The surface covered by this binder was a stretch of helices and adjoining loops, with nonpolar side chains lying among charged ones. It belonged to a CdiI immunity protein domain-containing protein from Mycobacteriaceae, and the binder was a 124-residue nanobody. Nothing was measured at the bench: all structures and binding outcomes were computed.

Target sequence: MTDRPGITDSIAARQNMAAAVCEAFGFPREDWPMFARWAAAPLTPHDEEALYQYVDVMIAERCWKPTDDLLSHLIDLEVDGVELTADDIHRFVATLTTGAR

Starting nanobody: EVQLVESGGGVVQPGGSLRLSCAASGFILFIIPMYWYRQAAGIERELIASIASPDTAEYVDSVKGRFTISRDNSENTMYLQMNSLRAEDTGLYYCTAFIVIRVGPRELEAYYYWGQGTLVTVSS

This is the structural model for those sequences.
């Protein structure tokens, strides 16, 4: 009886996933409401840019001072000699936050 | 395939104790956070405990002081120690986890997974 709550049909479910994303990626708790707002509705071009810039800052921080969270693991991930790019990580975070696939 | 499997449920007298386990298996890239829910007959499923890191466990008031959530990241296993059990604790207990999997060379997906539940019955 295992259901996948990730890509979700309701605002509440999307906001729960956004909180899980923030927790997994190790984002500061003061920033979680911003992600909840982004999860509640389709991203405007302005909000999409803001999300990408936020993730860039978080990536830079992890490269400078690695942490034990999902973001640090993704930065170090390599499969068949292929590493994730910053764009790959941006897209993953945005997809999880908004449920937009 | 990724699965969560609960175990440790059973029948116990009031005041007794049970320890539930929730084991994750399969090809998992990353796993957090983990939660315990319970569902009594005729009631919606309720979150009762969560653990995001070793130092960040939270509980609903009705179980605080009686239940302790913990996890062993090396074994991808979460536990719920239930003490001083009461009749109102009877129900089906589910674990959940946010699990990241890889679906392609540069393609990731993440979902909350649910176990099938383990039954706890507290009866005299």
């Amino acid at each position: 009886m295992t259901d996948r709550p990730g890509i979700t049909d309701s605002i509440a479910a999307r906001q729960n996933m956004a909180a899980a994303v923030c927790e997994a990626f190790g984002f500061p708790r003061e920033d979680w409401p911003m992600f909840a707002r982004w999860a509640a509705a389709p991203l405007t071009p302005h909000d999409e840019e803001a999300l990408y810039q936020y993730v860039d800052v978080m990536i830079a921080e992890r490269c400078w001072k690695p942490t034990d969270d999902l973001l640090s693991h993704l930065i170090d991930l390599e499969v068949d000699g292929v590493e994730l790019t910053a764009d790959d990580i941006h897209r993953f975070v945005a997809t999880l936050t908004t449920g937009a696939r | 395939e990724v699965q969560l499997v609960e175990s440790g449920g059973g029948v116990v007298q009031p005041g007794g104790s049970l320890r539930l386990s929730c084991a994750a298996s399969g090809f998992i890239l990353f796993i957090i956070p983990m939660y315990w829910y319970r569902q009594a007959a005729g009631i919606e499923r309720e979150l009762i405990a969560s653990i995001a890191s070793p130092d960040t466990a939270e509980y609903v008031d009705s179980v605080k002081g009686r239940f302790t959530i913990s996890r062993d990241n090396s074994e991808n296993t979460m536990y719920l120690q239930m003490n001083s059990l009461r009749a109102e604790d009877t129900g089906l207990y589910y674990c959940t986890a946010f699990i990241v999997i890889r679906v392609g060379p540069r393609e990731l997906e993440a979902y909350y997974y649910w176990g099938q539940g383990t039954l706890v019955t507290v009866s005299s």

Residues are numbered sequentially along each chain, without an antibody numbering scheme. Each variant was made from the running best, initially the starting nanobody.

## Variant 1: R106Y and A110F

According to the prediction, the R106Y and A110F variant bound worse than the running best. In the binder's CDR3, R106 had touched target V82 and formed a salt bridge with D88, while A110 lay against target L96. The variant could not be placed reliably, so lost charge pairing and crowding by phenylalanine were only possible explanations.

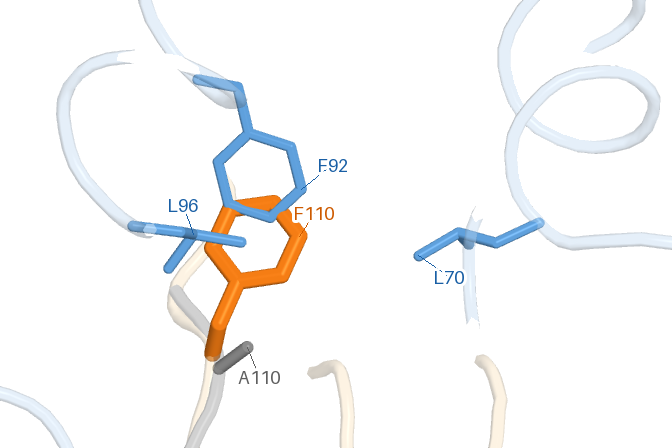
A110F laid onto the earlier pose near target L70, F92 and L96, with the old side chain gray, the new one orange and target residues blue. In every panel, a dashed line is a polar contact in that particular model; the text counts only contacts that most of the models share.

## Variant 2: F98S and R102W

For F98S with R102W, the computed verdict was a loss. Binder F98 had covered target M17, A20, V21, A24 and L96, and binder R102 had rested on target V79. Serine would leave much of that nonpolar patch uncovered, but the new pose was uncertain and neither CDR3 substitution was tested alone.

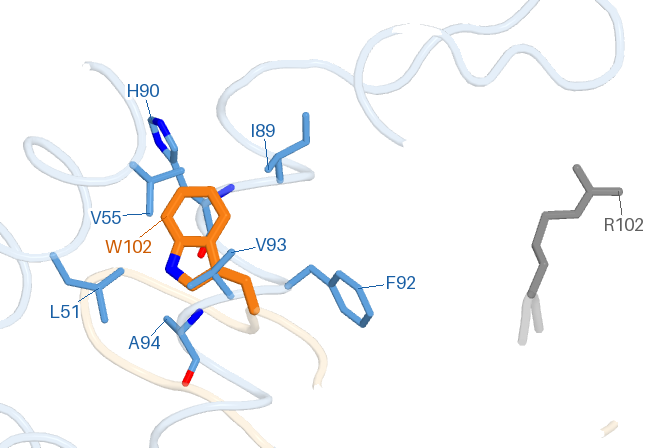
R102W superimposed on the earlier pose, with target residues including I89, F92 and V93.

## Variant 3: V100W

The V100W variant was predicted to be a far weaker binder than the running best. In CDR3, V100 had nestled against target L70 and F92. No dependable pose emerged for tryptophan, whose double ring was probably too large for a space that suited valine.

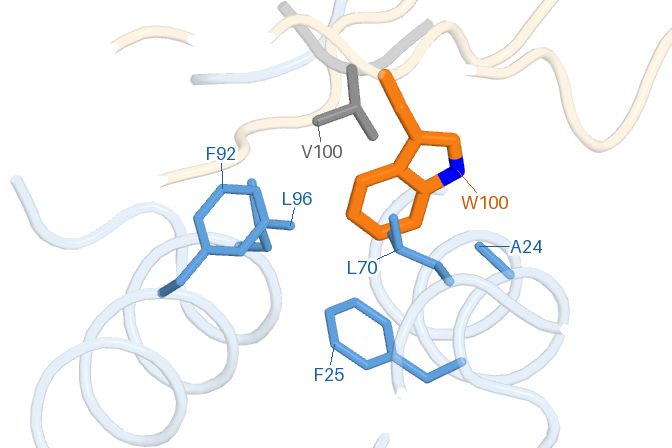
V100W laid onto the earlier pose among target A24, F25, L70, F92 and L96.

## Variant 4: F98Y and Y113R

Once F98Y and Y113R were made in CDR3, the modelled interaction was undermined. Tyrosine added a hydroxyl to the ring facing the nonpolar patch around target M17, and arginine put a charge where binder Y113 had grazed target P5. Burying either group without a partner could be costly, though the complex was too uncertain to show this.

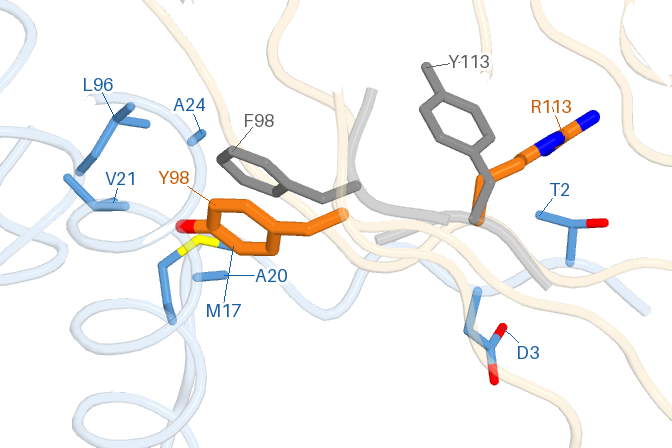
F98Y and Y113R on the earlier pose, with target residues including D3, M17, A20 and L96.

## Variant 5: P105K

With P105K, predicted engagement of the target waned. This CDR3 proline had only brushed target V79, and the lysine could not be located with confidence, so contacts did not explain the loss. Proline restricts the backbone and may have held the loop in shape.

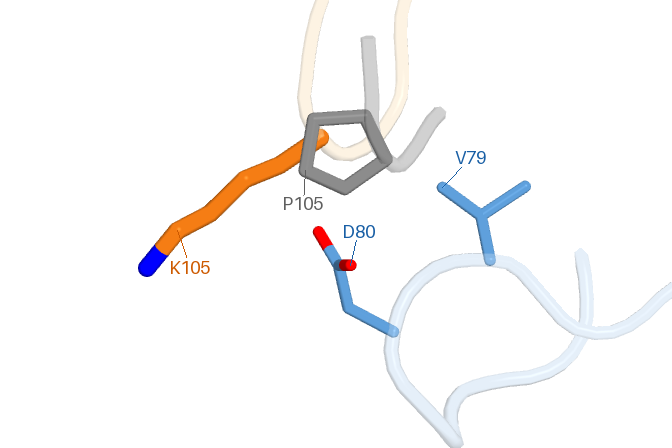
P105K beside target V79 and D80.

## Variant 6: P54G and D55G

The P54G and D55G variant bound far better, according to the prediction, and became the running best. Neither original CDR2 residue had kept a steady hold on the target, whereas both glycines formed backbone hydrogen bonds to target E23. Glycine's flexibility probably let the loop turn toward this glutamate, and removing aspartate may have eased charge repulsion.

The pose shifted too. Binder F30, I32 and P33 gained contact with target A24, A20 and M17, respectively, while binder P33, F98 and V100 parted from target E23, A24 and L70. Credit belonged to the pair of substitutions together.

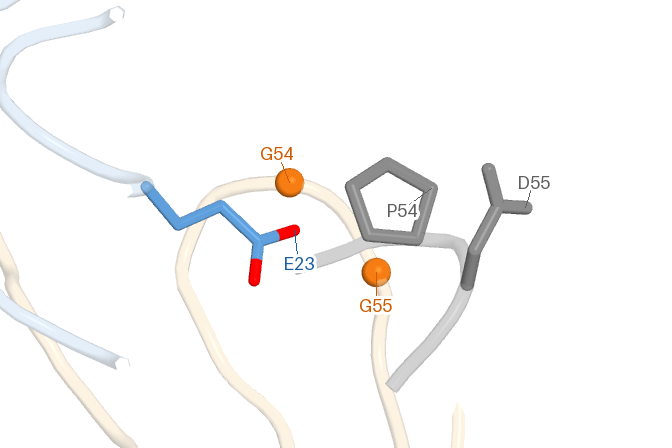
P54G and D55G beside target E23, with the old binder laid onto the new pose.

## Variant 7: R106S and Y112F

For R106S with Y112F, the computed verdict was neutral, and neither was kept. Serine gave up the salt bridge to target D88, while binder residue 112 traded target R4 and P5 for I7 and T8, retaining M17. Either the salt bridge contributed little or the new contacts compensated for it.

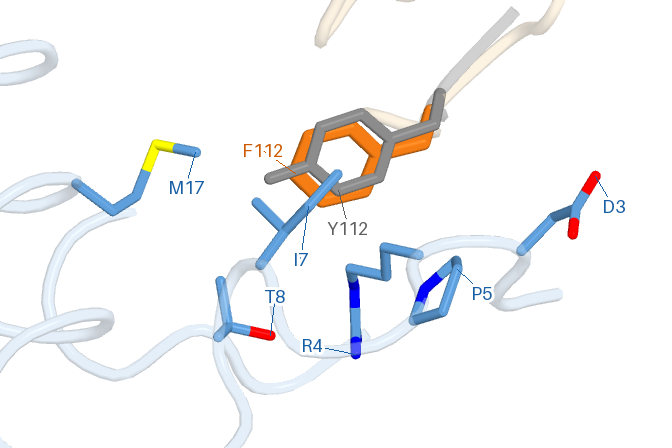
Y112F with target D3, R4, P5, I7, T8 and M17.

## Variant 8: S53E, L108E and A110V

The S53E, L108E and A110V variant was modelled as a much weaker binder. In CDR2, S53 had hydrogen-bonded to the backbone of target A24. In CDR3, L108 had leaned on target L74 and F92, and A110 had skimmed target L96. No trustworthy pose resulted, but one new glutamate plausibly approached the target's acidic E23 while the other faced nonpolar side chains.

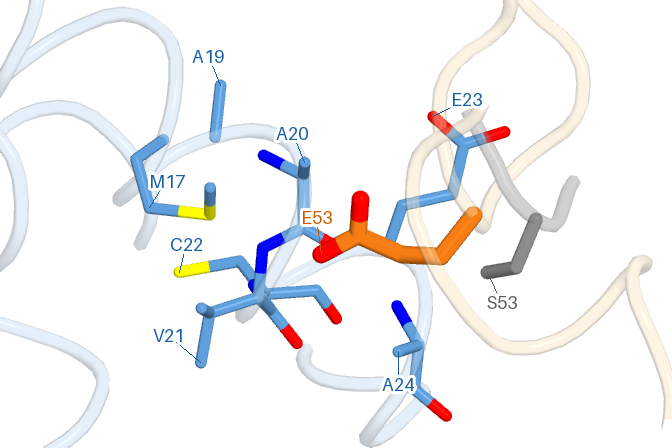
S53E on the earlier pose, with target residues including A20, E23 and A24.

## Variant 9: R106I and E109D

Once R106I and E109D were made, the predicted interaction was severely undermined. Isoleucine could not replace arginine's salt bridge to target D88, and binder E109 had scarcely reached target F92. Since variant 7 had tolerated losing that bridge, and this variant had no reliable pose, the contacts left the large drop unexplained.

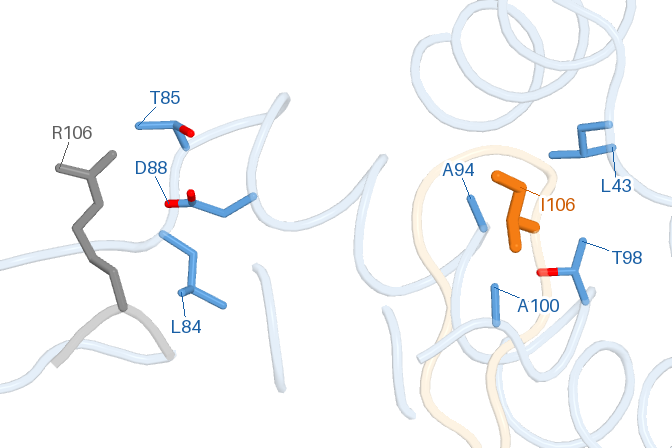
R106I on the earlier pose, with target residues including L84, T85 and D88.

## Variant 10: R102A

With R102A, predicted engagement intensified, and the substitution was carried forward. The CDR3 arginine had lain across target L77 and V79, whereas alanine only grazed V79. Elsewhere, binder I32, Y35 and P105 gained contact with target L70, P5 and V79, respectively. Trimming a long, charged side chain may have let the rest of the binder settle closer.

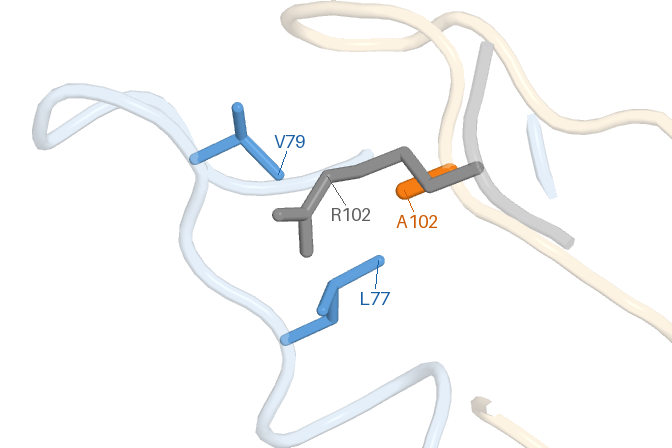
R102A beside target L77 and V79.

## Variant 11: A52Y, G54A and L108F

According to the prediction, the A52Y, G54A and L108F variant bound far worse than the running best. Binder residue 52 moved from target E23 to A20. In the same loop, A54 kept its backbone hydrogen bond to E23 and S53 gained one, but G55 lost its own. Binder residue 108 exchanged target L74 for L77. All the substitutions added bulk, suggesting crowding without identifying a culprit.

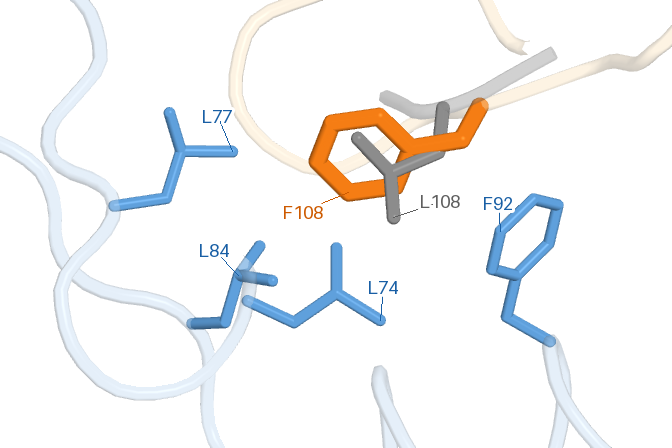
L108F among target L74, L77, L84 and F92.

## Variant 12: P33I, T96V and L108V

For P33I, T96V and L108V, the computed verdict was a gain, and all three entered the running best. In CDR1, I33 kept target A20 but released M17. Binder V96 sat against target P5, which threonine had hardly reached, and binder V108 held target L74 and F92 without L84. Binder L29, V100 and A102 also gained target H73, L70 and L77, respectively, suggesting a better overall nonpolar fit.

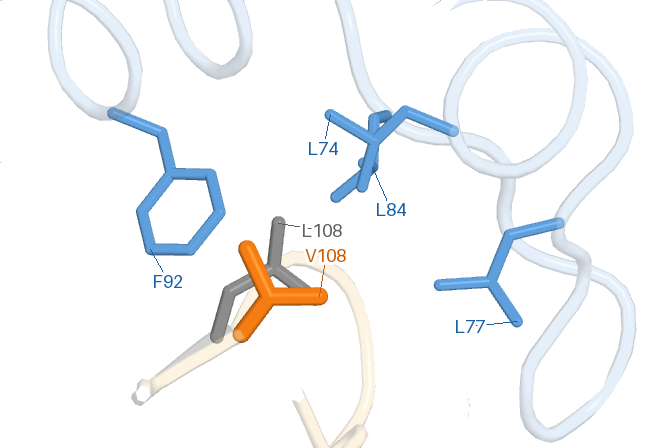
L108V among target L74, L77, L84 and F92.

## Variant 13: G55R, T56R and E109K

The G55R, T56R and E109K variant was predicted to bind much like the running best and was set aside. Binder R55 kept the backbone hydrogen bond to target E23. Binder T56 had hydrogen-bonded to target E23 and R29; arginine instead formed a salt bridge with E23 but approached the positive R29, so attraction and repulsion may have cancelled. Binder residue 109 remained marginal to target F92.

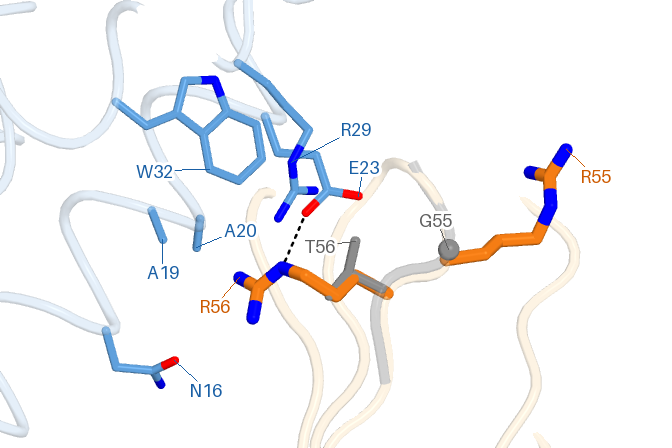
T56R and G55R with target residues including E23, R29 and W32.

## Variant 14: F30W, S53V and V100F

Once F30W, S53V and V100F were made, the modelled interaction was greatly undermined. In CDR1, W30 retained target D69, L70 and H73 but lost A24, and binder I32 lost target A24 and L70. Binder V53 lacked serine's hydrogen bond to the A24 backbone, while binder F100 swapped target F92 for L96. Larger rings may have wedged the surfaces apart, echoing V100W, although the missing hydrogen bond could also have mattered.

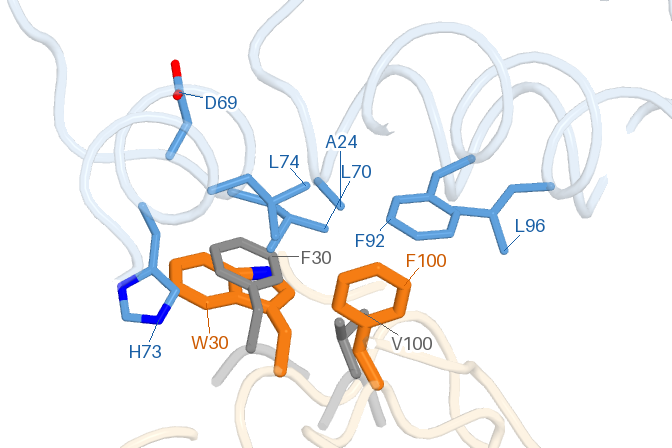
F30W and V100F with target residues including A24, L70, H73, F92 and L96.

## Variant 15: F98I

With F98I, predicted engagement persisted essentially unchanged, and phenylalanine stayed. Isoleucine kept target M17 but lost L96, while binder A110 gained target F92. In this background, a nonpolar side chain apparently sufficed without an aromatic ring.

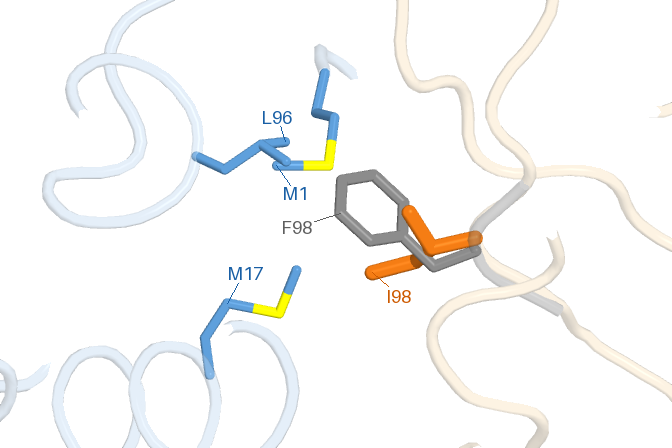
F98I with target M1, M17 and L96.

## Variant 16: V96H

According to the prediction, the V96H variant bound about as well as the running best, which was retained. Valine had rested on target P5, whereas histidine merely brushed target R4. Binder Y37 and Y112 also left P5, but Y112 gained a hydrogen bond to R4, perhaps balancing those losses.

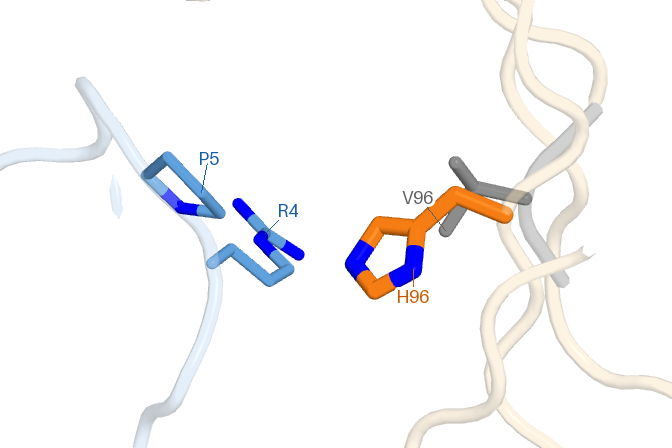
V96H beside target R4 and P5.

## The resulting design

The overall best was variant 12, carrying P33I, P54G, D55G, T96V, R102A and L108V. It was predicted to bind far better than the start, with a confidently modelled interface.

Final sequence: EVQLVESGGGVVQPGGSLRLSCAASGFILFIIIMYWYRQAAGIERELIASIASGGTAEYVDSVKGRFTISRDNSENTMYLQMNSLRAEDTGLYYCVAFIVIAVGPREVEAYYYWGQGTLVTVSS

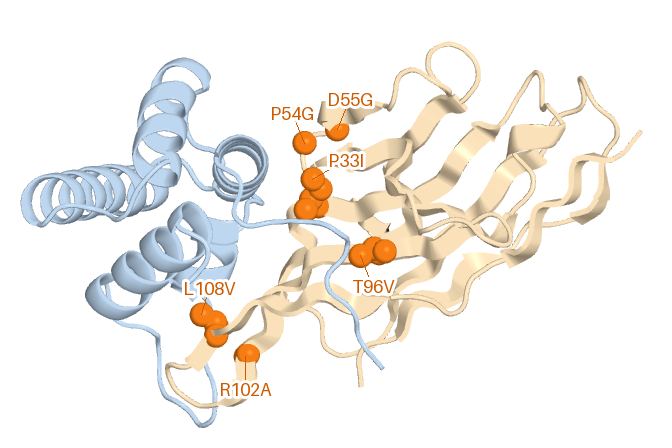
The whole final complex, with the target pale blue, the binder pale orange and side chains that differ from the start as orange spheres.

The predictions favored a CDR2 that offered its backbone to target E23. Glycines at binder positions 54 and 55 provided this, although 55 also accepted arginine in one combination. Small hydroxyl side chains suited the flanks, with binder S53 bonding to the backbone of target A24, and binder T56 to target E23 and R29.

Across the target's helices, the predictions favored nonpolar side chains of fitting size: L29, F30, I32 and I33 in CDR1, and in CDR3 phenylalanine or isoleucine at 98, valine at 100 and 108, and alanine at 102. Binder P105 was worth keeping, while the need for the salt bridge from binder R106 to target D88 remained unsettled. The clearest thing to avoid was a large ring at binder position 100. Combined substitutions also argued, less directly, against extra bulk at 52 to 54, glutamate at 53, and an acidic or aromatic side chain at 108.